# Mutating a minibinder against a DUF4242 domain-containing protein

An arginine stands out from a helix of the target, a DUF4242 domain-containing protein, offering a binder both a charged tip and a long stalk to lean on.

Target sequence: MGRYVIERELPGAGELDEQQLHDISARSNEVLAGMSHIEWVQSWVTDDKLYCVYDAANPEDIAEHARQGGFPCDRVSPVTGTISPETGR

Starting 75-residue minibinder: MSEEERKEVIFERGLEILERAARISGDKRAGSMAMIKWLSVMKGDEKAKRMIVRFFREKGLNEIAEEFERLAAQL

Computed backbone of the complex, before any changes:
């Protein structure tokens, strides 16, 4: 199981209203219900881009989730480490 | 073919139409918003369907609008 950061270009994403955010989230959950060994952790919505974090045994399942969901999948970057304020103490 | 499988095929074809329209028009923001509205159309939202068709027509993409309307009519 590895962790991945996915970048999704979605021009206008920062203007999505609550119902639209619900709808894309629900579609993601529908797709994930038919998959194994992939877990959605969190997504951040910015003006024109989503940054999504998934845990997956196989990063090709991240691309397949995006294909089924109709989501952009512009870059998938494996997480090789983490840092925080705590790391610098 | 199950009703779920049929709707998934329609959904995928709609995404292909929207991606083509966004590419031809060069208006990626409007294309992205239309893709989000397509989720609502899949749930029976007729207003969302009219808004997508309006996007196509405003861009002069009348053949694409007709293709989309034919697809959506299968829902």
């Amino acid at each position: 199981m590895g962790r991945y950061v996915i970048e999704r270009e979605l021009p206008g994403a920062g203007e999505l209203d609550e119902q639209q955010l619900h709808d894309i989230s629900a579609r993601s959950n529908e797709v994930l219900a038919g998959m194994s060994h992939i877990e959605w952790v969190q997504s951040w919505v910015t003006d024109d881009k989503l940054y999504c974090v998934y845990d997956a045994a196989n990063p090709e399942d991240i691309a397949e989730h995006a294909r089924q969901g109709g989501f952009p999948c512009d870059r998938v970057s494996p997480v090789t480490g983490t840092i925080s304020p705590e790391t610098g103490r | 073919m199950s009703e779920e499988e049929r709707k998934e095929v329609i959904f995928e074809r709609g995404l292909e139409i929207l991606e083509r329209a966004a590419r031809i028009s060069g208006d990626k923001r409007a294309g992205s918003m239309a893709m989000i509205k397509w989720l609502s159309v899949m749930k029976g939202d007729e207003k969302a369907k009219r808004m997508i068709v309006r996007f196509f027509r405003e861009k002069g993409l009348n053949e694409i609008a007709e293709e989309f309307e034919r697809l959506a009519a299968q829902l």

That arginine, Arg27, lay near the target's acidic Asp23 and a glycine pair, Gly69 and Gly70. The binder met the site with its first two helices. All structures and outcomes here were computed, and none was confirmed by experiment.

## Trial 1: E8W, K37S, L39R

The binder's Glu8 formed a salt bridge with target Arg27, Lys37 grazed target Gln20, and Leu39 rested on target Asp23, Ile24 and Arg27. For the E8W/K37S/L39R variant, predicted affinity declined sharply. No reliable pose emerged. Losing an acid and adding a positive charge near Arg27 may both have hurt.

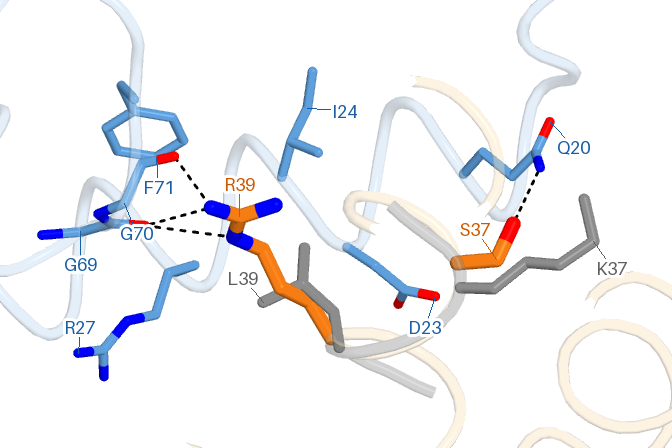
L39R and K37S near target Gln20, Asp23, Ile24 and Arg27, with old side chains gray, new ones orange and target residues blue. Only one of the repeated predictions is pictured each time, with dashes for its possible hydrogen bonds; the text counts only contacts that most of the models share.

## Trial 2: E19R, K43R, M51E

Binder Lys43 paired with target Asp23, while binder Glu19 and Met51 had no lasting target contact. The predicted outcome for E19R/K43R/M51E was a gain, making it the running best. Arg43 kept the salt bridge and also lay against target Gln19 and Asp23, a plausible source of the benefit. Binder Arg19 only brushed target Gly70, and Glu51 stayed out of contact.

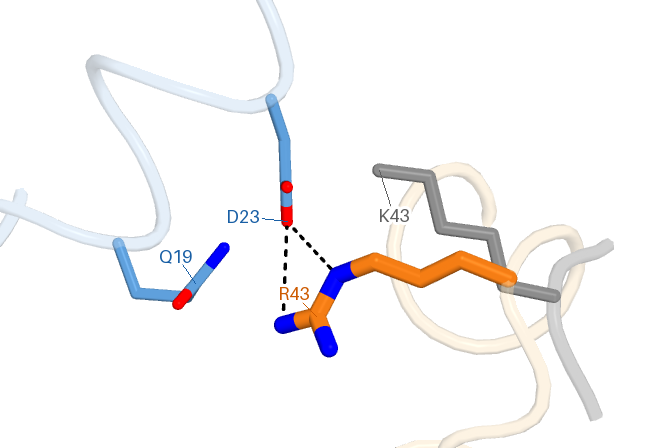
K43R beside target Gln19 and Asp23.

## Trial 3: M33I

Binder Met33, on helix 2, touched target Gly12 and Leu16. The M33I variant was predicted to bind worse than the running best. Ile33 kept Gly12 but lost Leu16, probably because its shorter, branched side chain lacked methionine's reach.

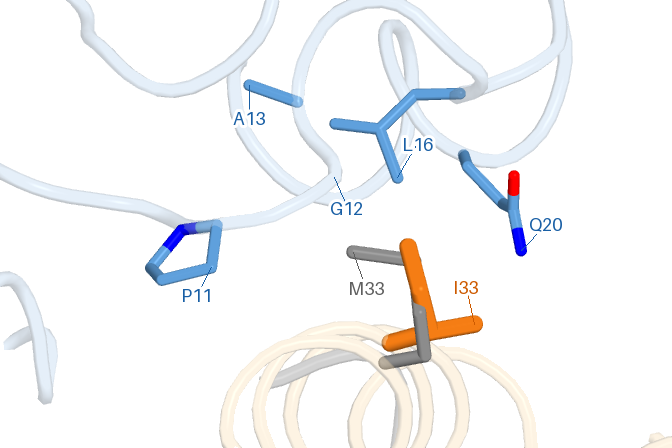
M33I near target Gly12 and Leu16.

## Trial 4: F11Q

Binder Phe11, on helix 1, leaned on target Arg27. With F11Q, modelled affinity fell steeply. The binder could not be placed with confidence, suggesting that a flexible, polar amide was a poor substitute for a broad ring against the arginine.

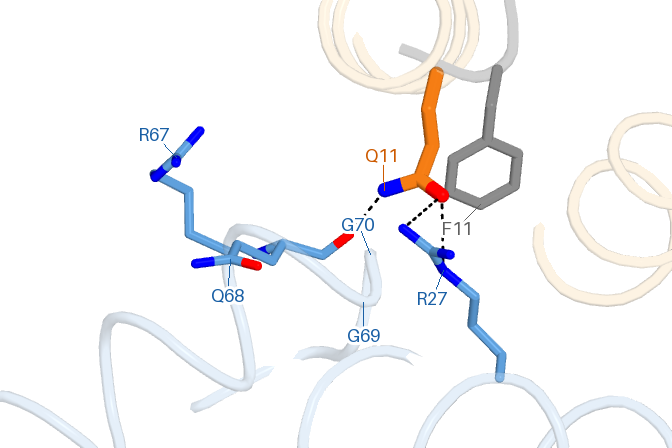
F11Q near target Arg27 and Gly69.

## Trial 5: S40A

Binder Ser40 made a hydrogen bond to target Asp23. Against the running best, S40A was a computed gain and was carried forward. Ala40 scarcely reached Asp23. Alanine favors helices more than serine does, which may have outweighed a hydrogen bond that water could also supply.

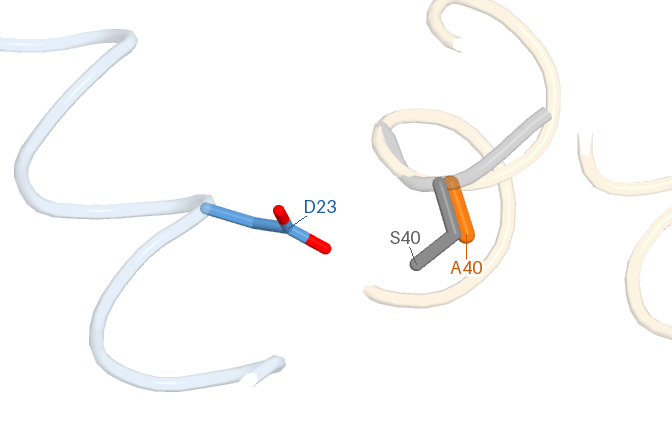
S40A beside target Asp23.

## Trial 6: L15M, M35H, A40L

Binder Leu15 and Met35 both covered target Gly70, and Ala40 skimmed target Asp23. The L15M/M35H/A40L variant was predicted to bind far worse. It had no dependable pose. A polar histidine over the glycine or crowding from Leu40 could have been responsible, but the effects were not separated.

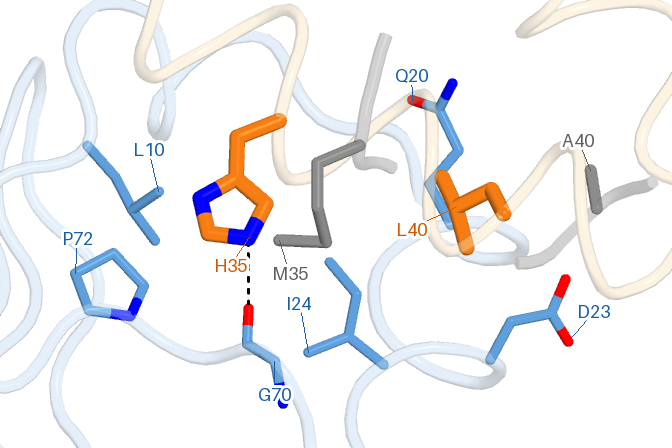
A40L and M35H near target Asp23 and Gly70.

## Trial 7: F11P

This mutation put proline in place of the binder's Phe11, whose ring lay on target Arg27. For F11P, predicted affinity dropped a long way. The pose shifted, with Pro11 touching target Gln68 and binder Glu8 losing its salt bridge to Arg27. Proline lacks both an aromatic face and a backbone amide hydrogen, so it may have disturbed helix 1 as well as the packing.

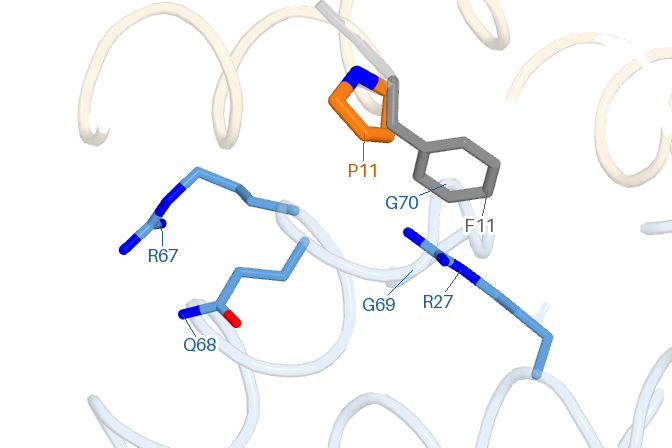
F11P near target Arg27 and Gln68, with the old binder laid onto the new pose.

## Trial 8: R43K

Binder Arg43 lay along target Gln19 and Asp23, forming a salt bridge with the latter. Relative to the running best, R43K was a predicted loss. Lys43 retained the bridge but not the packing, although binder Lys28 and Ile36 gained contacts elsewhere. This reversal suggested that arginine's flat guanidinium group offered more than charge, and had contributed in trial 2.

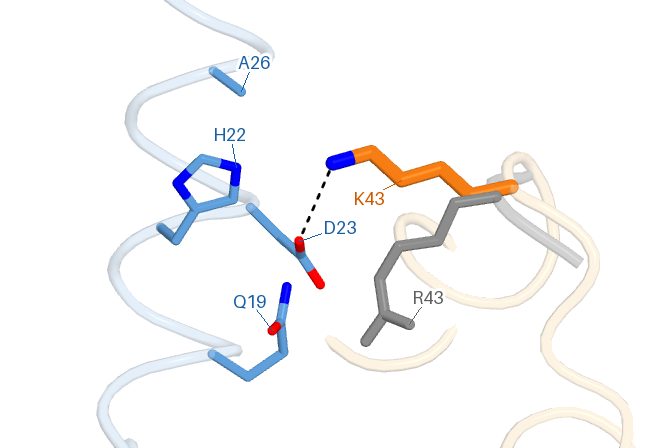
R43K near target Gln19 and Asp23.

## Trial 9: M35G

Binder Met35 sat against target Gly70. The M35G variant bound far worse in the prediction. Gly35 made no stable target contact. Because a target glycine has no side chain, the binder probably had to supply the bulk here, and its own new glycine may also have loosened helix 2.

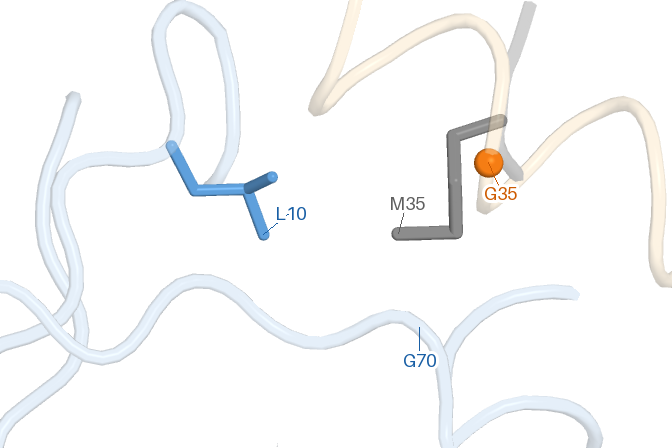
M35G near target Leu10 and Gly70.

## Trial 10: L39D

Binder Leu39 nestled among target Asp23, Ile24 and Arg27. For L39D, computed affinity declined heavily. No convincing pose was found. Although aspartate might have paired with Arg27, it likely suited neither the nonpolar Ile24 nor the negative Asp23.

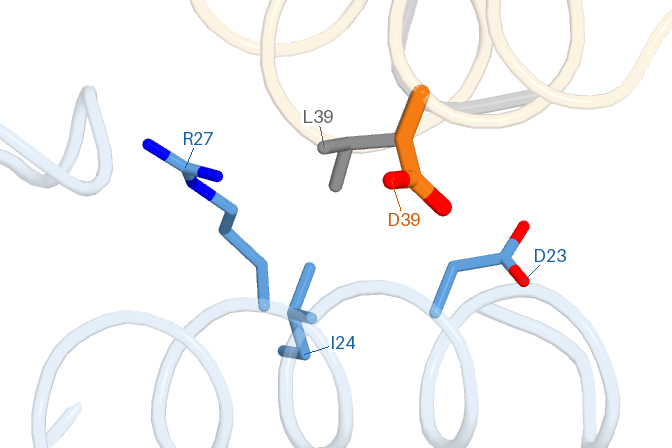
L39D near target Asp23, Ile24 and Arg27, with the variant laid onto the earlier design's pose.

## Trial 11: R29F, I36S, A40R

Binder Arg29 touched target Pro11 and bridged to target Glu15 and Asp48. Binder Ile36 covered target Leu16 and Gln20, while Ala40 grazed Asp23. The modelled outcome for R29F/I36S/A40R was a large loss. The binder's placement became uncertain. Lost salt bridges, lost hydrophobic packing and added bulk at position 40 were all possible causes.

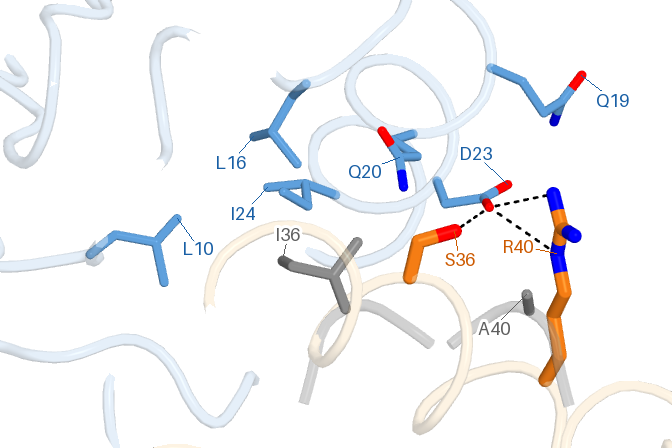
I36S and A40R near target Leu16, Gln20 and Asp23.

## Trial 12: G31A

Binder Gly31, within helix 2, had no persistent contact with the target. The G31A variant was predicted to bind better and became the running best. Ala31 had none either, so contacts did not explain the result. Alanine may have steadied the helix that carried much of the interface.

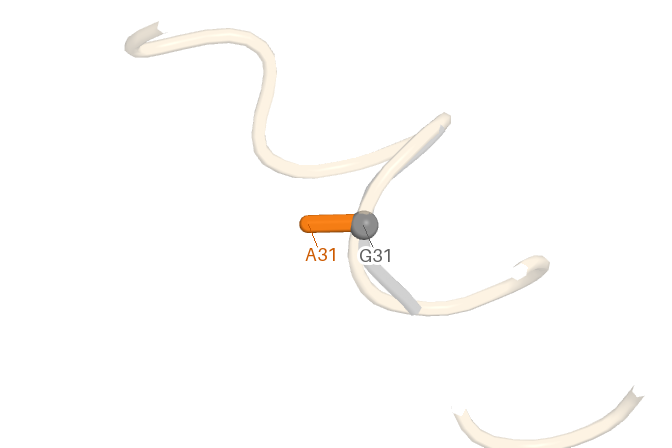
G31A, with no target residue close enough to be drawn.

## Trial 13: L39K

Lysine replaced binder Leu39, which still rested on target Asp23, Ile24 and Arg27. With L39K, expected affinity fell far below that of the running best. No trustworthy pose remained. Since either charge had now fared badly, this patch seemed to need a nonpolar partner despite its charged edges.

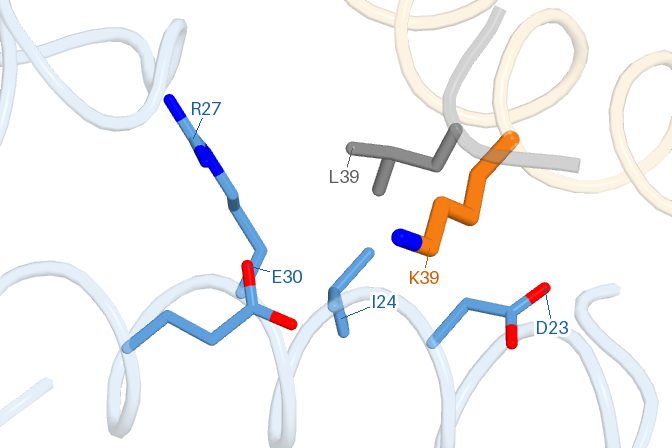
L39K near target Asp23, Ile24 and Arg27.

## Trial 14: R29M

Binder Arg29 lay over target Pro11 and Gly12 and paired with Glu15. Compared with the running best, R29M was a large predicted loss. Met29 touched target Glu9 and Pro11, binder Ser32 left target Leu10 and Pro11 for Pro72, and binder Arg19 approached the like-charged target Arg67. The salt bridge had probably helped hold the binder in register.

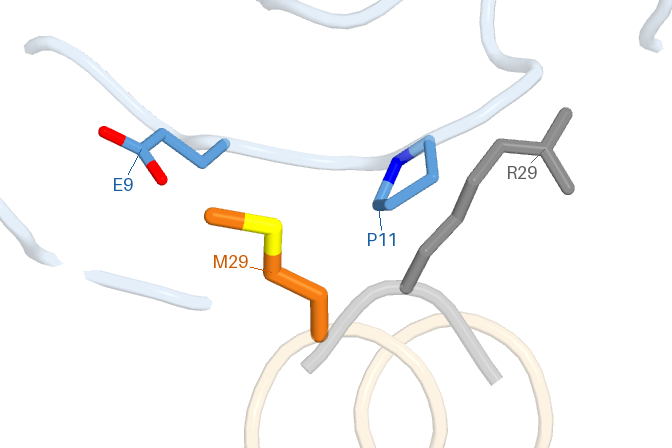
R29M near target Glu9 and Pro11, with the old binder laid onto the new pose.

## Trial 15: F11Y, A40V, R43K

Binder Phe11 contacted target Arg27 and Gly69, Ala40 brushed target Asp23, and Arg43 engaged target Gln19 and Asp23. The F11Y/A40V/R43K variant was computed to bind much worse. Tyr11 stayed on Arg27 and hydrogen-bonded to the Gly69 backbone, and Val40 pressed on Asp23. However, Lys43 made no salt bridge and binder Leu15 left target Gly70, losses that the new contacts apparently did not repay.

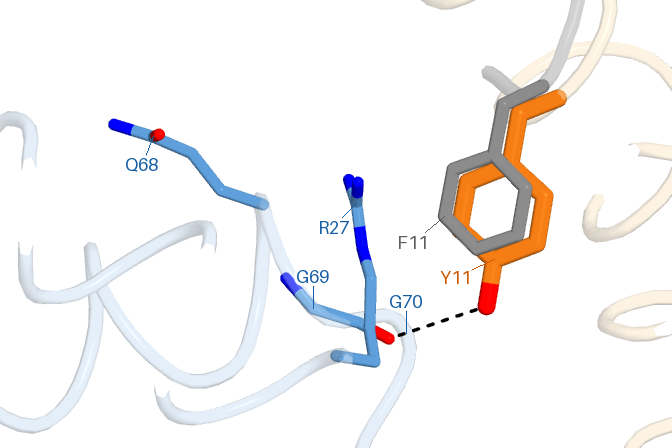
F11Y near target Arg27 and Gly69.

## Trial 16: S32A, R43K, E63D

Binder Ser32 touched target Leu10 and Pro11, Arg43 met target Gln19 and Asp23, and Glu63, on helix 4, had no regular target contact. For S32A/R43K/E63D, predicted affinity declined. Ala32 kept only Leu10, Lys43 kept only the salt bridge, and Asp63 remained uninvolved. R43K had been unfavorable alone and might account for the decline.

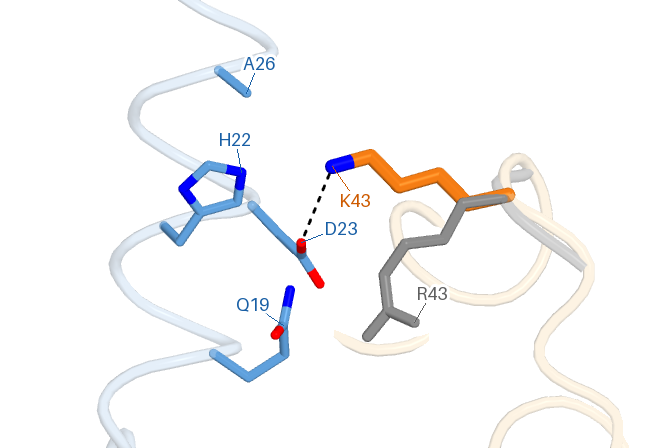
R43K beside target Gln19 and Asp23.

## Trial 17: L15F, S32G, R43A

Binder Leu15 covered target Gly70, Ser32 sat against target Leu10 and Pro11, and Arg43 held target Gln19 and Asp23. The computed outcome for L15F/S32G/R43A was a heavy loss. No pose could be assigned reliably. A bulkier ring, a more flexible helix and a missing salt bridge could each have contributed.

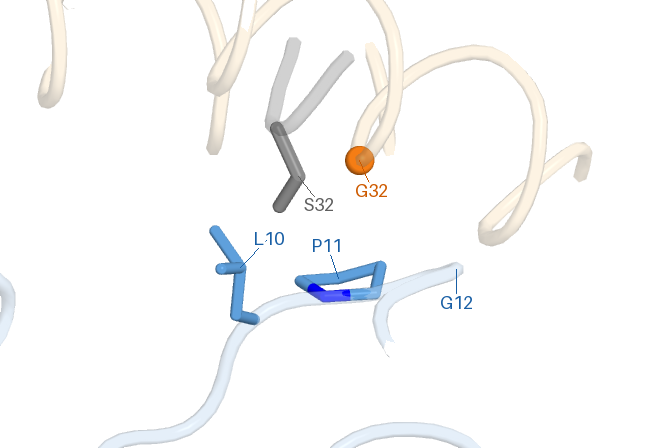
S32G near target Leu10, Pro11 and Gly12.

## What this target wants from a binder

The best design carried E19R, G31A, S40A, K43R and M51E. It was predicted to bind far better than the start, through a confidently modelled interface.

Its sequence: MSEEERKEVIFERGLEILRRAARISGDKRAASMAMIKWLAVMRGDEKAKREIVRFFREKGLNEIAEEFERLAAQL

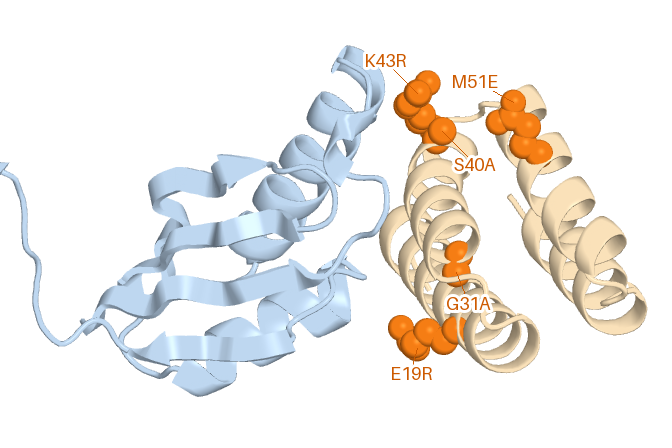
The whole final complex, with the target pale blue, the binder pale orange and side chains that differ from the start as orange spheres.

The predictions favor a nonpolar center on the binder: aromatic Phe11 against target Arg27 and Gly69, Leu39 over target Ile24, and long methionines at 33 and 35 reaching target Leu16 and Gly70. Binder Leu15, Ser32 and Ile36 complete the packing, though none was tested alone.

Around that center, they favor binder arginines that both pack and pair charges, at 29 for target Glu15 and at 43 for target Asp23. Binder Glu8 and Glu12 complement target Arg27 and Arg67, but their individual worth is unknown. Alanine is preferred to glycine at 31 and serine at 40, probably for helix stability.

The predictions disfavor a charge at binder position 39, glutamine or proline at 11, loss of the charge at 29, and shorter side chains at 33, 35 or 43. Bulk at 40 also looks risky, although it was only tried alongside other mutations.